# Mutating a minibinder against an ArsR/SmtB family transcription factor

A tryptophan, the only one in the target, sat on a strand at the binding site, which also held two cysteines, a helix bearing glutamates and a tyrosine, and several lysines. The target was a metalloregulator of the ArsR/SmtB transcription factor family, and the binder was a helical protein of 91 residues.

Target sequence: MHNSTEQLLDHILQAGICSKADLEGSSKLLRTFEDPVKEDEIRNTEKKIKALSDATRLKIFLLILRGEKCVCEIEYLFKIPQSTVSRNLGILENSGLIRKRKKGKWVYYSINDSNFGDFMKRTCGVE

Starting binder: GLTPEEQEKIDHFANNVANSSEDPEDKKEMSKAGQALKKAAEAGAPLTRENVLRYARKLGLDVTAEDADDIIDLFKRVFPDLMEALEARNQ

The predicted pose of the binder on its target:
Amino acid sequence: MHNSTEQLLDHILQAGICSKADLEGSSKLLRTFEDPVKEDEIRNTEKKIKALSDATRLKIFLLILRGEKCVCEIEYLFKIPQSTVSRNLGILENSGLIRKRKKGKWVYYSINDSNFGDFMKRTCGVE
Amino acid sequence: GLTPEEQEKIDHFANNVANSSEDPEDKKEMSKAGQALKKAAEAGAPLTRENVLRYARKLGLDVTAEDADDIIDLFKRVFPDLMEALEARNQ
Repeated sequence: MHNSTEQLLDHILQAGICSKADLEGSSKLLRTFEDPVKEDEIRNTEKKIKALSDATRLKIFLLILRGEKCVCEIEYLFKIPQSTVSRNLGILENSGLIRKRKKGKWVYYSINDSNFGDFMKRTCGVE
Repeated sequence: GLTPEEQEKIDHFANNVANSSEDPEDKKEMSKAGQALKKAAEAGAPLTRENVLRYARKLGLDVTAEDADDIIDLFKRVFPDLMEALEARNQ
């Protein structure tokens, strides 16, 4: 089994295509993906990226980064129906990017993942 | 009174404030406070706890002091420039 892989690696190294250190570094990275804990972290990151893969939803997320918001604030600022706002907030919440909390009778949404928020602010060129 | 644009903002706020709540009873109570705030604004009254409660009583609506404070704070969040303009008219 490993004999074929070992022969290929020997040919690659002897051909000067890449260094042994480069191959070992790449192999080490791939082995980390076999760790169930690391695989879960990758999947959680994937969920967050997918949650932000819509322009309106990204703008809503960027707005919430400036401070907690309620549905009616977002509805007014974006001029979109409540059902659309609630759907987008649900997607962002399920991804772990934002969280909701109740203040009296009102529901507010705030940032849950500030590191991902800072990354997106820099990427989108907003403050 | 209110300009047509200001009236539209007040109407929108009052009609949609309940959307910021999930519980049906809370939605009902938020709507009452929103209507009281709308009535106060339409009357040219300062948007204060006292006036929201006064106009709630005129409408026959049971609005708590806490809900009056909260609806005013929420209105400031949504329409800070309008709130500032209305406050200026009452000075």

All structures and outcomes here were predicted by a model, and none was tested experimentally. Each variant was made from the current lead, initially the starting binder, and mutations always refer to binder positions.

## S20F+F79I

Binder Ser20 touched target Cys70 and hydrogen-bonded to the backbones of Val71, Cys72 and Val107, while binder Phe79 rested on target Tyr76. The variant scored far below the starting design. It could not be placed reliably on the target, so its contacts offered no explanation.

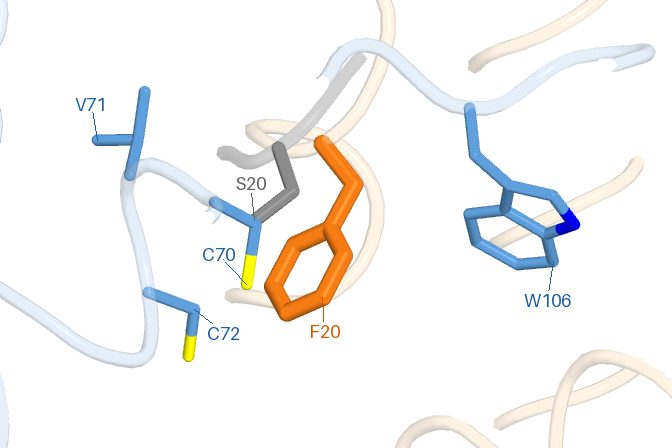
S20F beside target Cys70, Val71, Cys72 and Trp106, with the old side chain gray, the new one orange and target residues blue. Each close-up shows one of several predicted models, with close polar atoms joined by dashes; the discussion ignores those that don't recur across predictions.

## N16R

Asn16, on the binder's first helix, only grazed target Cys72 and Glu75. Arginine ranked higher, and the variant became the current lead. Arg16 lay against Glu75 and formed a salt bridge, probably supplying a partner that the shorter asparagine could not. Binder His12 also gained contacts with Glu75 and the Cys72 backbone.

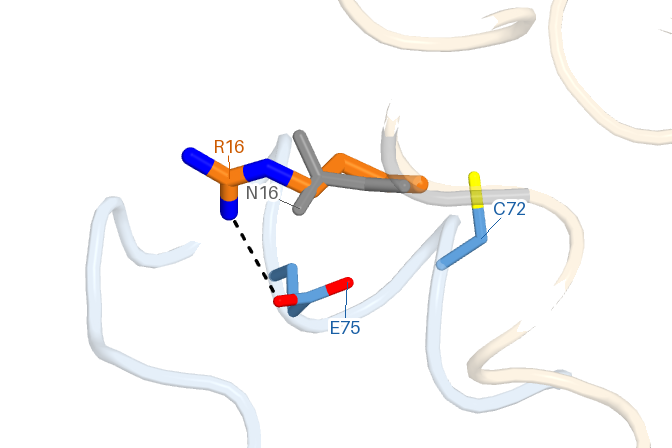
N16R with target Cys72 and Glu75.

## K9G+F79Y

Binder Lys9 and Phe79 both leaned on target Tyr76. Mutating them together was predicted to diminish binding. Tyr79 kept that contact, but Gly9 did not, and binder His12 lost its recent gains. Glycine, which lacks a side chain and tends to destabilize helices, was a plausible but unproven cause.

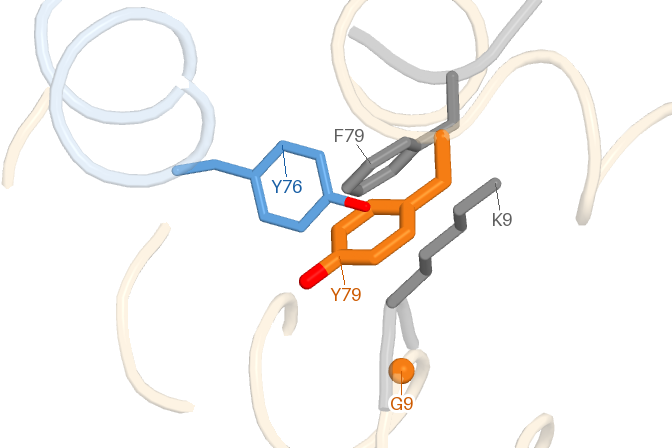
K9G and F79Y around target Tyr76.

## H12F+S21P

Binder His12 touched target Glu75 and Tyr76 and hydrogen-bonded to the Cys72 backbone, while binder Ser21 bonded to the backbone of target Lys105. This pair ranked lower. Phe12 kept the packing and Pro21 met target Trp106, but both hydrogen bonds vanished, as did binder Ser20's bond to target Val71. Proline may have distorted the loop.

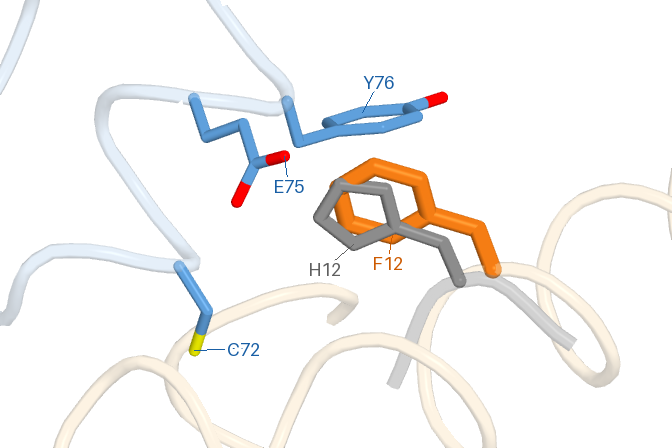
H12F with target Cys72, Glu75 and Tyr76.

## K9L+N19Q

Binder Lys9 lay on target Tyr76, and binder Asn19 touched target Gln82 and hydrogen-bonded to Glu75. The variant scored below the current lead. Leu9 still reached Tyr76, whereas Gln19 retained only Gln82. The longer amide perhaps fitted Glu75 poorly, although neither mutation was tested alone.

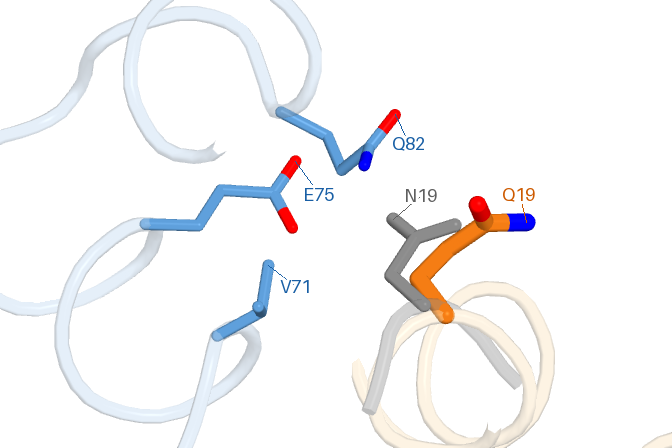
N19Q near target Val71, Glu75 and Gln82.

## V78R

Val78, on the binder's fourth helix, sat against target Glu73. Arginine here ranked far worse. It reached target Cys72, Glu73 and Tyr76 and bonded to the Cys72 backbone, but binder His12 lost its Cys72 and Glu75 contacts, and binder Lys9 left Tyr76. The long side chain apparently gained its contacts at the first helix's expense.

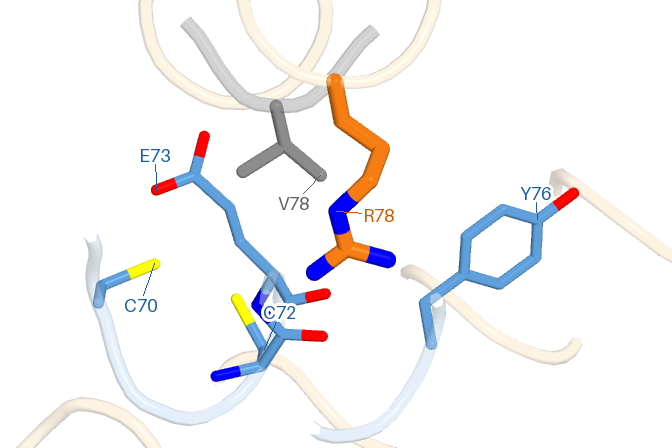
V78R among target Cys70, Cys72, Glu73 and Tyr76.

## H12I+E22V

Binder His12 contacted target Cys72, Glu75 and Tyr76, while binder Glu22 touched target Val107 and formed a salt bridge with Lys100. The mutations were predicted to diminish binding greatly. Neither new residue held a consistent contact, suggesting that these short, branched side chains lacked the reach or polarity to replace the originals.

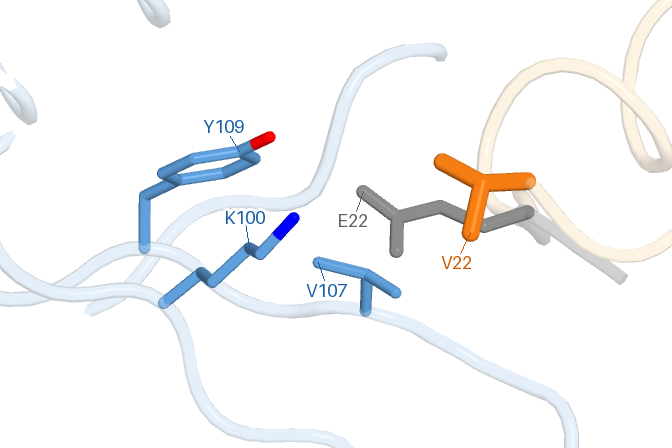
E22V with target Lys100, Val107 and Tyr109.

## H12F+R16H

Binder His12 bonded to the target's Cys72 backbone and touched Glu75 and Tyr76, while binder Arg16 paired with Glu75. The variant scored above the current lead and replaced it. Phe12 covered Glu75 and Tyr76, His16 hydrogen-bonded to Glu75, and binder Arg77 gained contact with target Glu73. Since H12F had ranked lower alongside S21P, its partner mutation evidently mattered. Phenylalanine and a compact polar neighbor may have fitted well together.

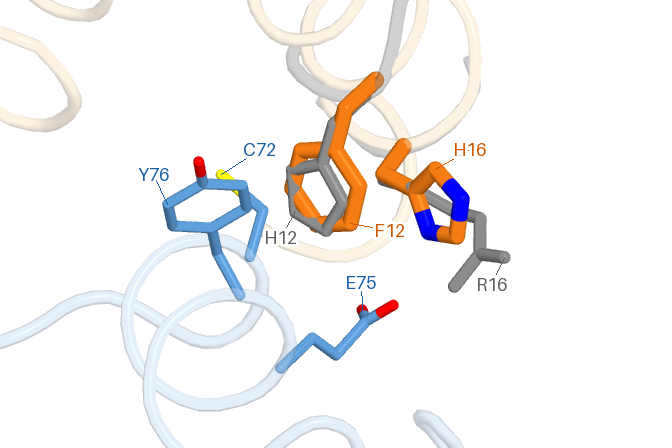
H12F and R16H facing target Cys72, Glu75 and Tyr76.

## R77K

Binder Arg77 formed a salt bridge with target Glu68 and touched Glu73, but lay near the similarly charged Lys103. Lysine ranked about level and was not kept. It bridged to Glu73, touched target Tyr108 and bonded to the Glu68 backbone, seemingly an even trade.

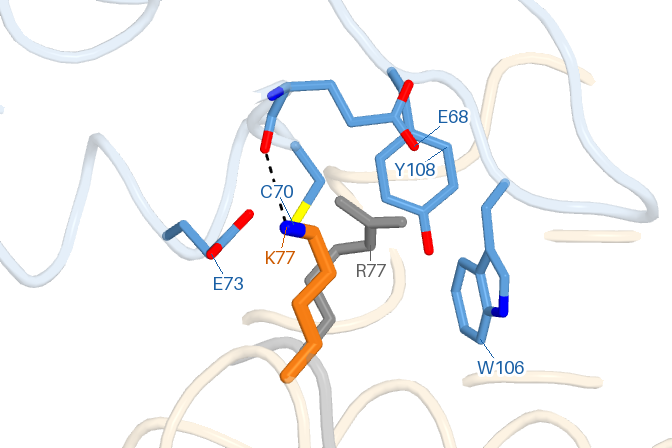
R77K with target Glu68, Glu73 and Tyr108.

## F12Y+S21M

Binder Phe12 rested on target Glu75 and Tyr76, and binder Ser21 bonded to the backbone of target Lys105. The combination ranked worse. Tyr12 bonded to the Tyr76 backbone but left Glu75, while Met21 touched target Lys105 and Trp106. Binder Lys9 lost Tyr76, and binder Asp26 lost its salt bridge to target Lys102. These losses may have outweighed the gains.

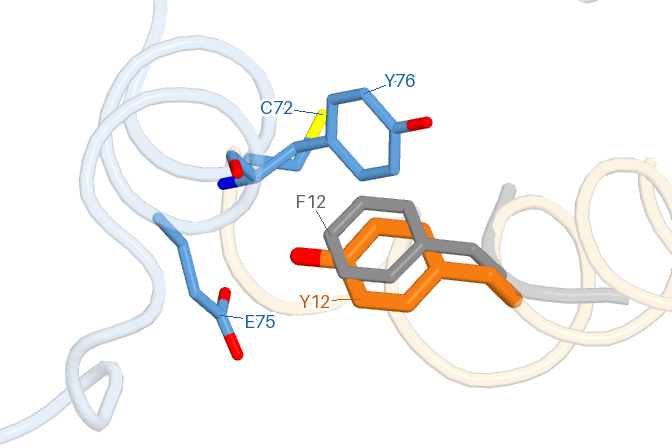
F12Y beside target Cys72, Glu75 and Tyr76.

## S20Y

Binder Ser20 nestled against target Cys70, bonding to the backbones of Val71, Cys72 and Val107. Tyrosine scored far below the current lead. It touched target Cys70, Cys72 and Trp106 and kept the main-chain bond to Val107, but lost the other backbone bonds. A bulky ring probably could not position its hydroxyl where serine did.

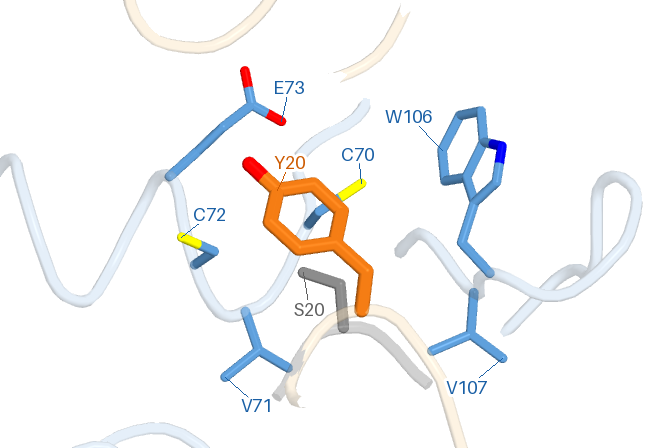
S20Y among target Cys70, Val71, Cys72, Trp106 and Val107.

## R77H

Binder Arg77 lay against target Glu68 and Glu73, close to the positive Lys103. Histidine was predicted to boost binding and was carried forward. It touched target Glu68 and Tyr108 and hydrogen-bonded to Glu73 and the Glu68 backbone. Binder Val17, Ser20 and Ser21 settled onto target Trp106, while some contacts with Lys102 and Lys105 disappeared. Lysine had also avoided Lys103 and reached Tyr108 without benefit, so the compact ring's fit was the likelier explanation.

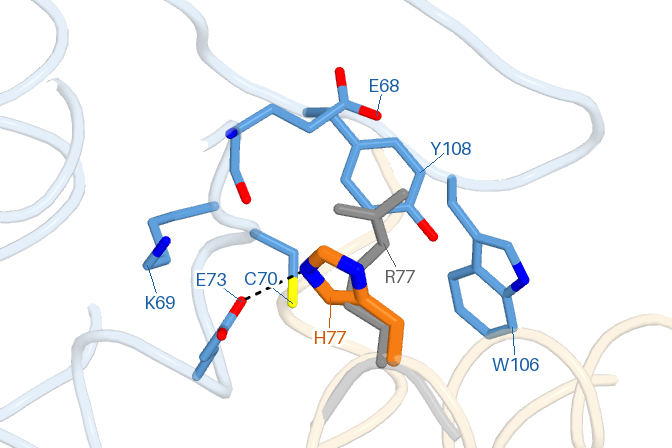
R77H with target Glu68, Glu73, Trp106 and Tyr108.

## S21A

Ser21, in a binder loop, now touched target Trp106 and no longer bonded to Lys105. Alanine left the ranking essentially unchanged, and serine stayed. Ala21 made the same contact, suggesting that the hydroxyl was dispensable in this setting.

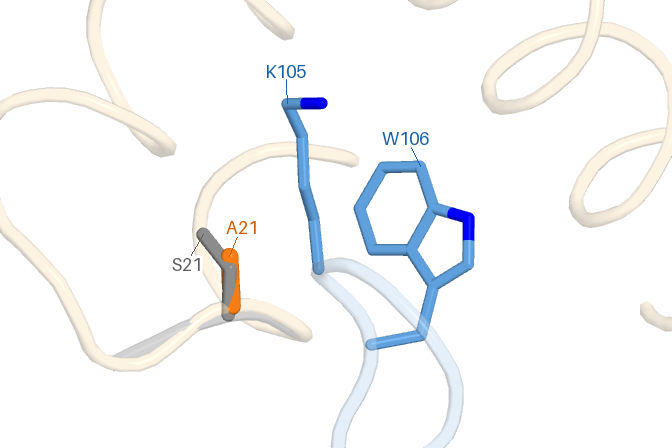
S21A beside target Lys105 and Trp106.

## S21A+D73E

Binder Ser21 lay on target Trp106, while Asp73, on the binder's fourth helix, had no lasting partner on the target. The variant scored on a par with the current lead and was set aside. Ala21 kept Trp106 and the new glutamate paired with target Lys103, but binder Glu22 lost its packing against target Lys100.

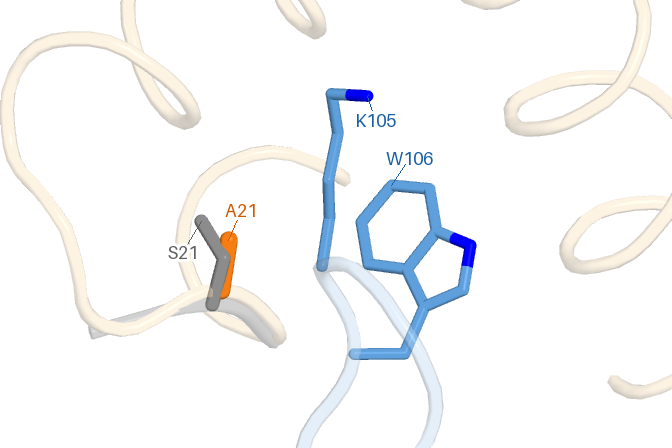
S21A in the double variant, with target Lys105 and Trp106.

## D73E

Binder Asp73, which made no consistent target contact, was next mutated alone. The variant ranked about the same and was not retained. The longer side chain again reached target Lys103. Salt bridges often barely repay the cost of shedding water, which may have applied here.

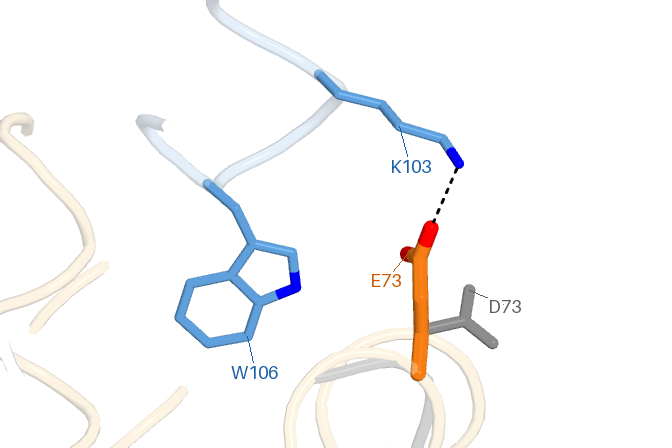
D73E near target Lys103 and Trp106.

## V17L

Val17, on the binder's first helix, touched target Trp106. Leucine made little difference to predicted binding, so valine remained. Leu17 kept the contact, while binder Ser20 lost it. Binder Phe12 gained target Cys72 and binder Ser21 regained target Lys105, shifts that perhaps offset the loss.

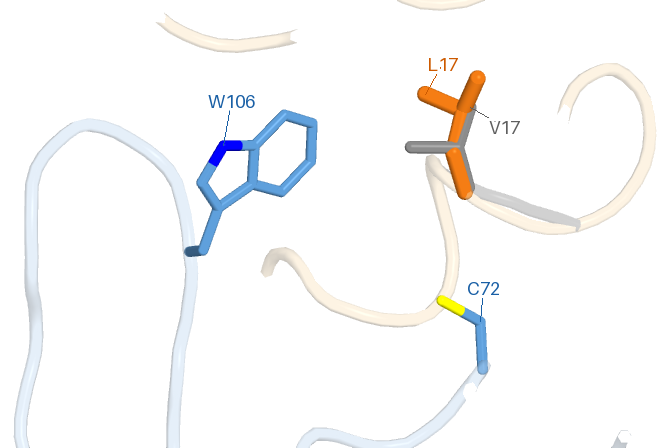
V17L with target Cys72 and Trp106.

## K9Q

Binder Lys9 lay along target Tyr76. Glutamine scored about even, leaving the current lead in place. It preserved the packing and added a hydrogen bond to Tyr76, suggesting that a positive charge was not essential here.

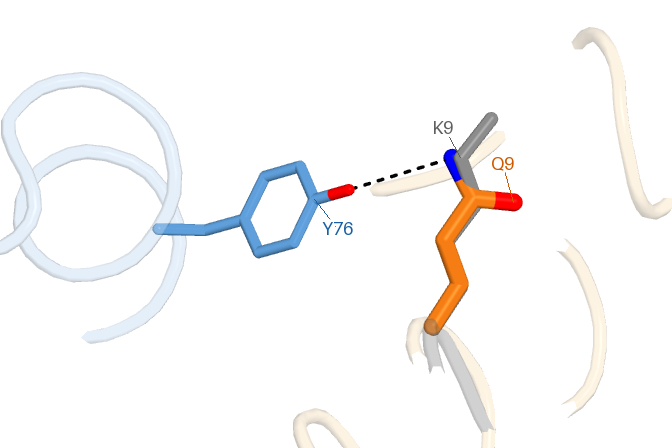
K9Q against target Tyr76.

## K9E+S20L

Binder Lys9 touched target Tyr76, while binder Ser20 touched target Cys70 and Trp106 and bonded to the Val71, Cys72 and Val107 backbones. The variant ranked far lower. Glu9 hydrogen-bonded to Tyr76, but Leu20 lost the bonds to Val71 and Cys72, and binder Glu66 and Asp70 lost their salt bridges to target Lys105. The resemblance to S20Y pointed toward position 20, though K9E could have contributed.

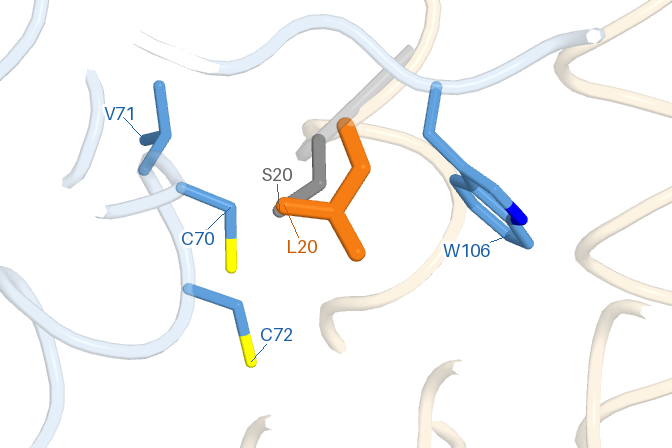
S20L among target Cys70, Val71, Cys72 and Trp106.

## The final design

The best design carried H12F+N16H+R77H and ranked far higher than the start, with a confidently predicted interface.

Final binder: GLTPEEQEKIDFFANHVANSSEDPEDKKEMSKAGQALKKAAEAGAPLTRENVLRYARKLGLDVTAEDADDIIDLFKHVFPDLMEALEARNQ

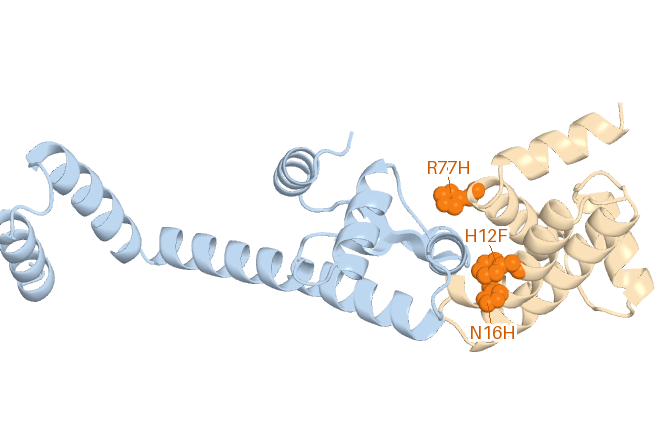
The final complex, with the target pale blue, the binder pale orange and side chains that differ from the start as orange spheres.

## What this target wanted from a binder

The predictions favored a small hydrogen-bonding residue, serine, at binder position 20, against the target backbone at Val71 and Cys72. On the same binder helix, they favored aromatic Phe12 over target Glu75 and Tyr76, combined with polar His16 and Asn19 bonding to Glu75. On the fourth helix, histidine at 77 suited target Glu68, Glu73 and Tyr108, with compact valine beside it at 78.

In the final model, the binder's nonpolar Val17, Met30, Ile71 and Leu74 surrounded target Trp106, and its acidic Glu22, Glu66, Asp67 and Asp70 met the target's lysines, although these groups were not tested as such. Binder positions 9, 17, 21 and 73 tolerated mild substitutions without gain.

The predictions argued most clearly against bulk at position 20 and arginine at 78. Gly9, Gln19, Pro21, Ile12 and Val22 in the binder also warranted caution, though they appeared only in double variants. Overall, added contacts were not favored when they came at the cost of the first helix's hold on the target.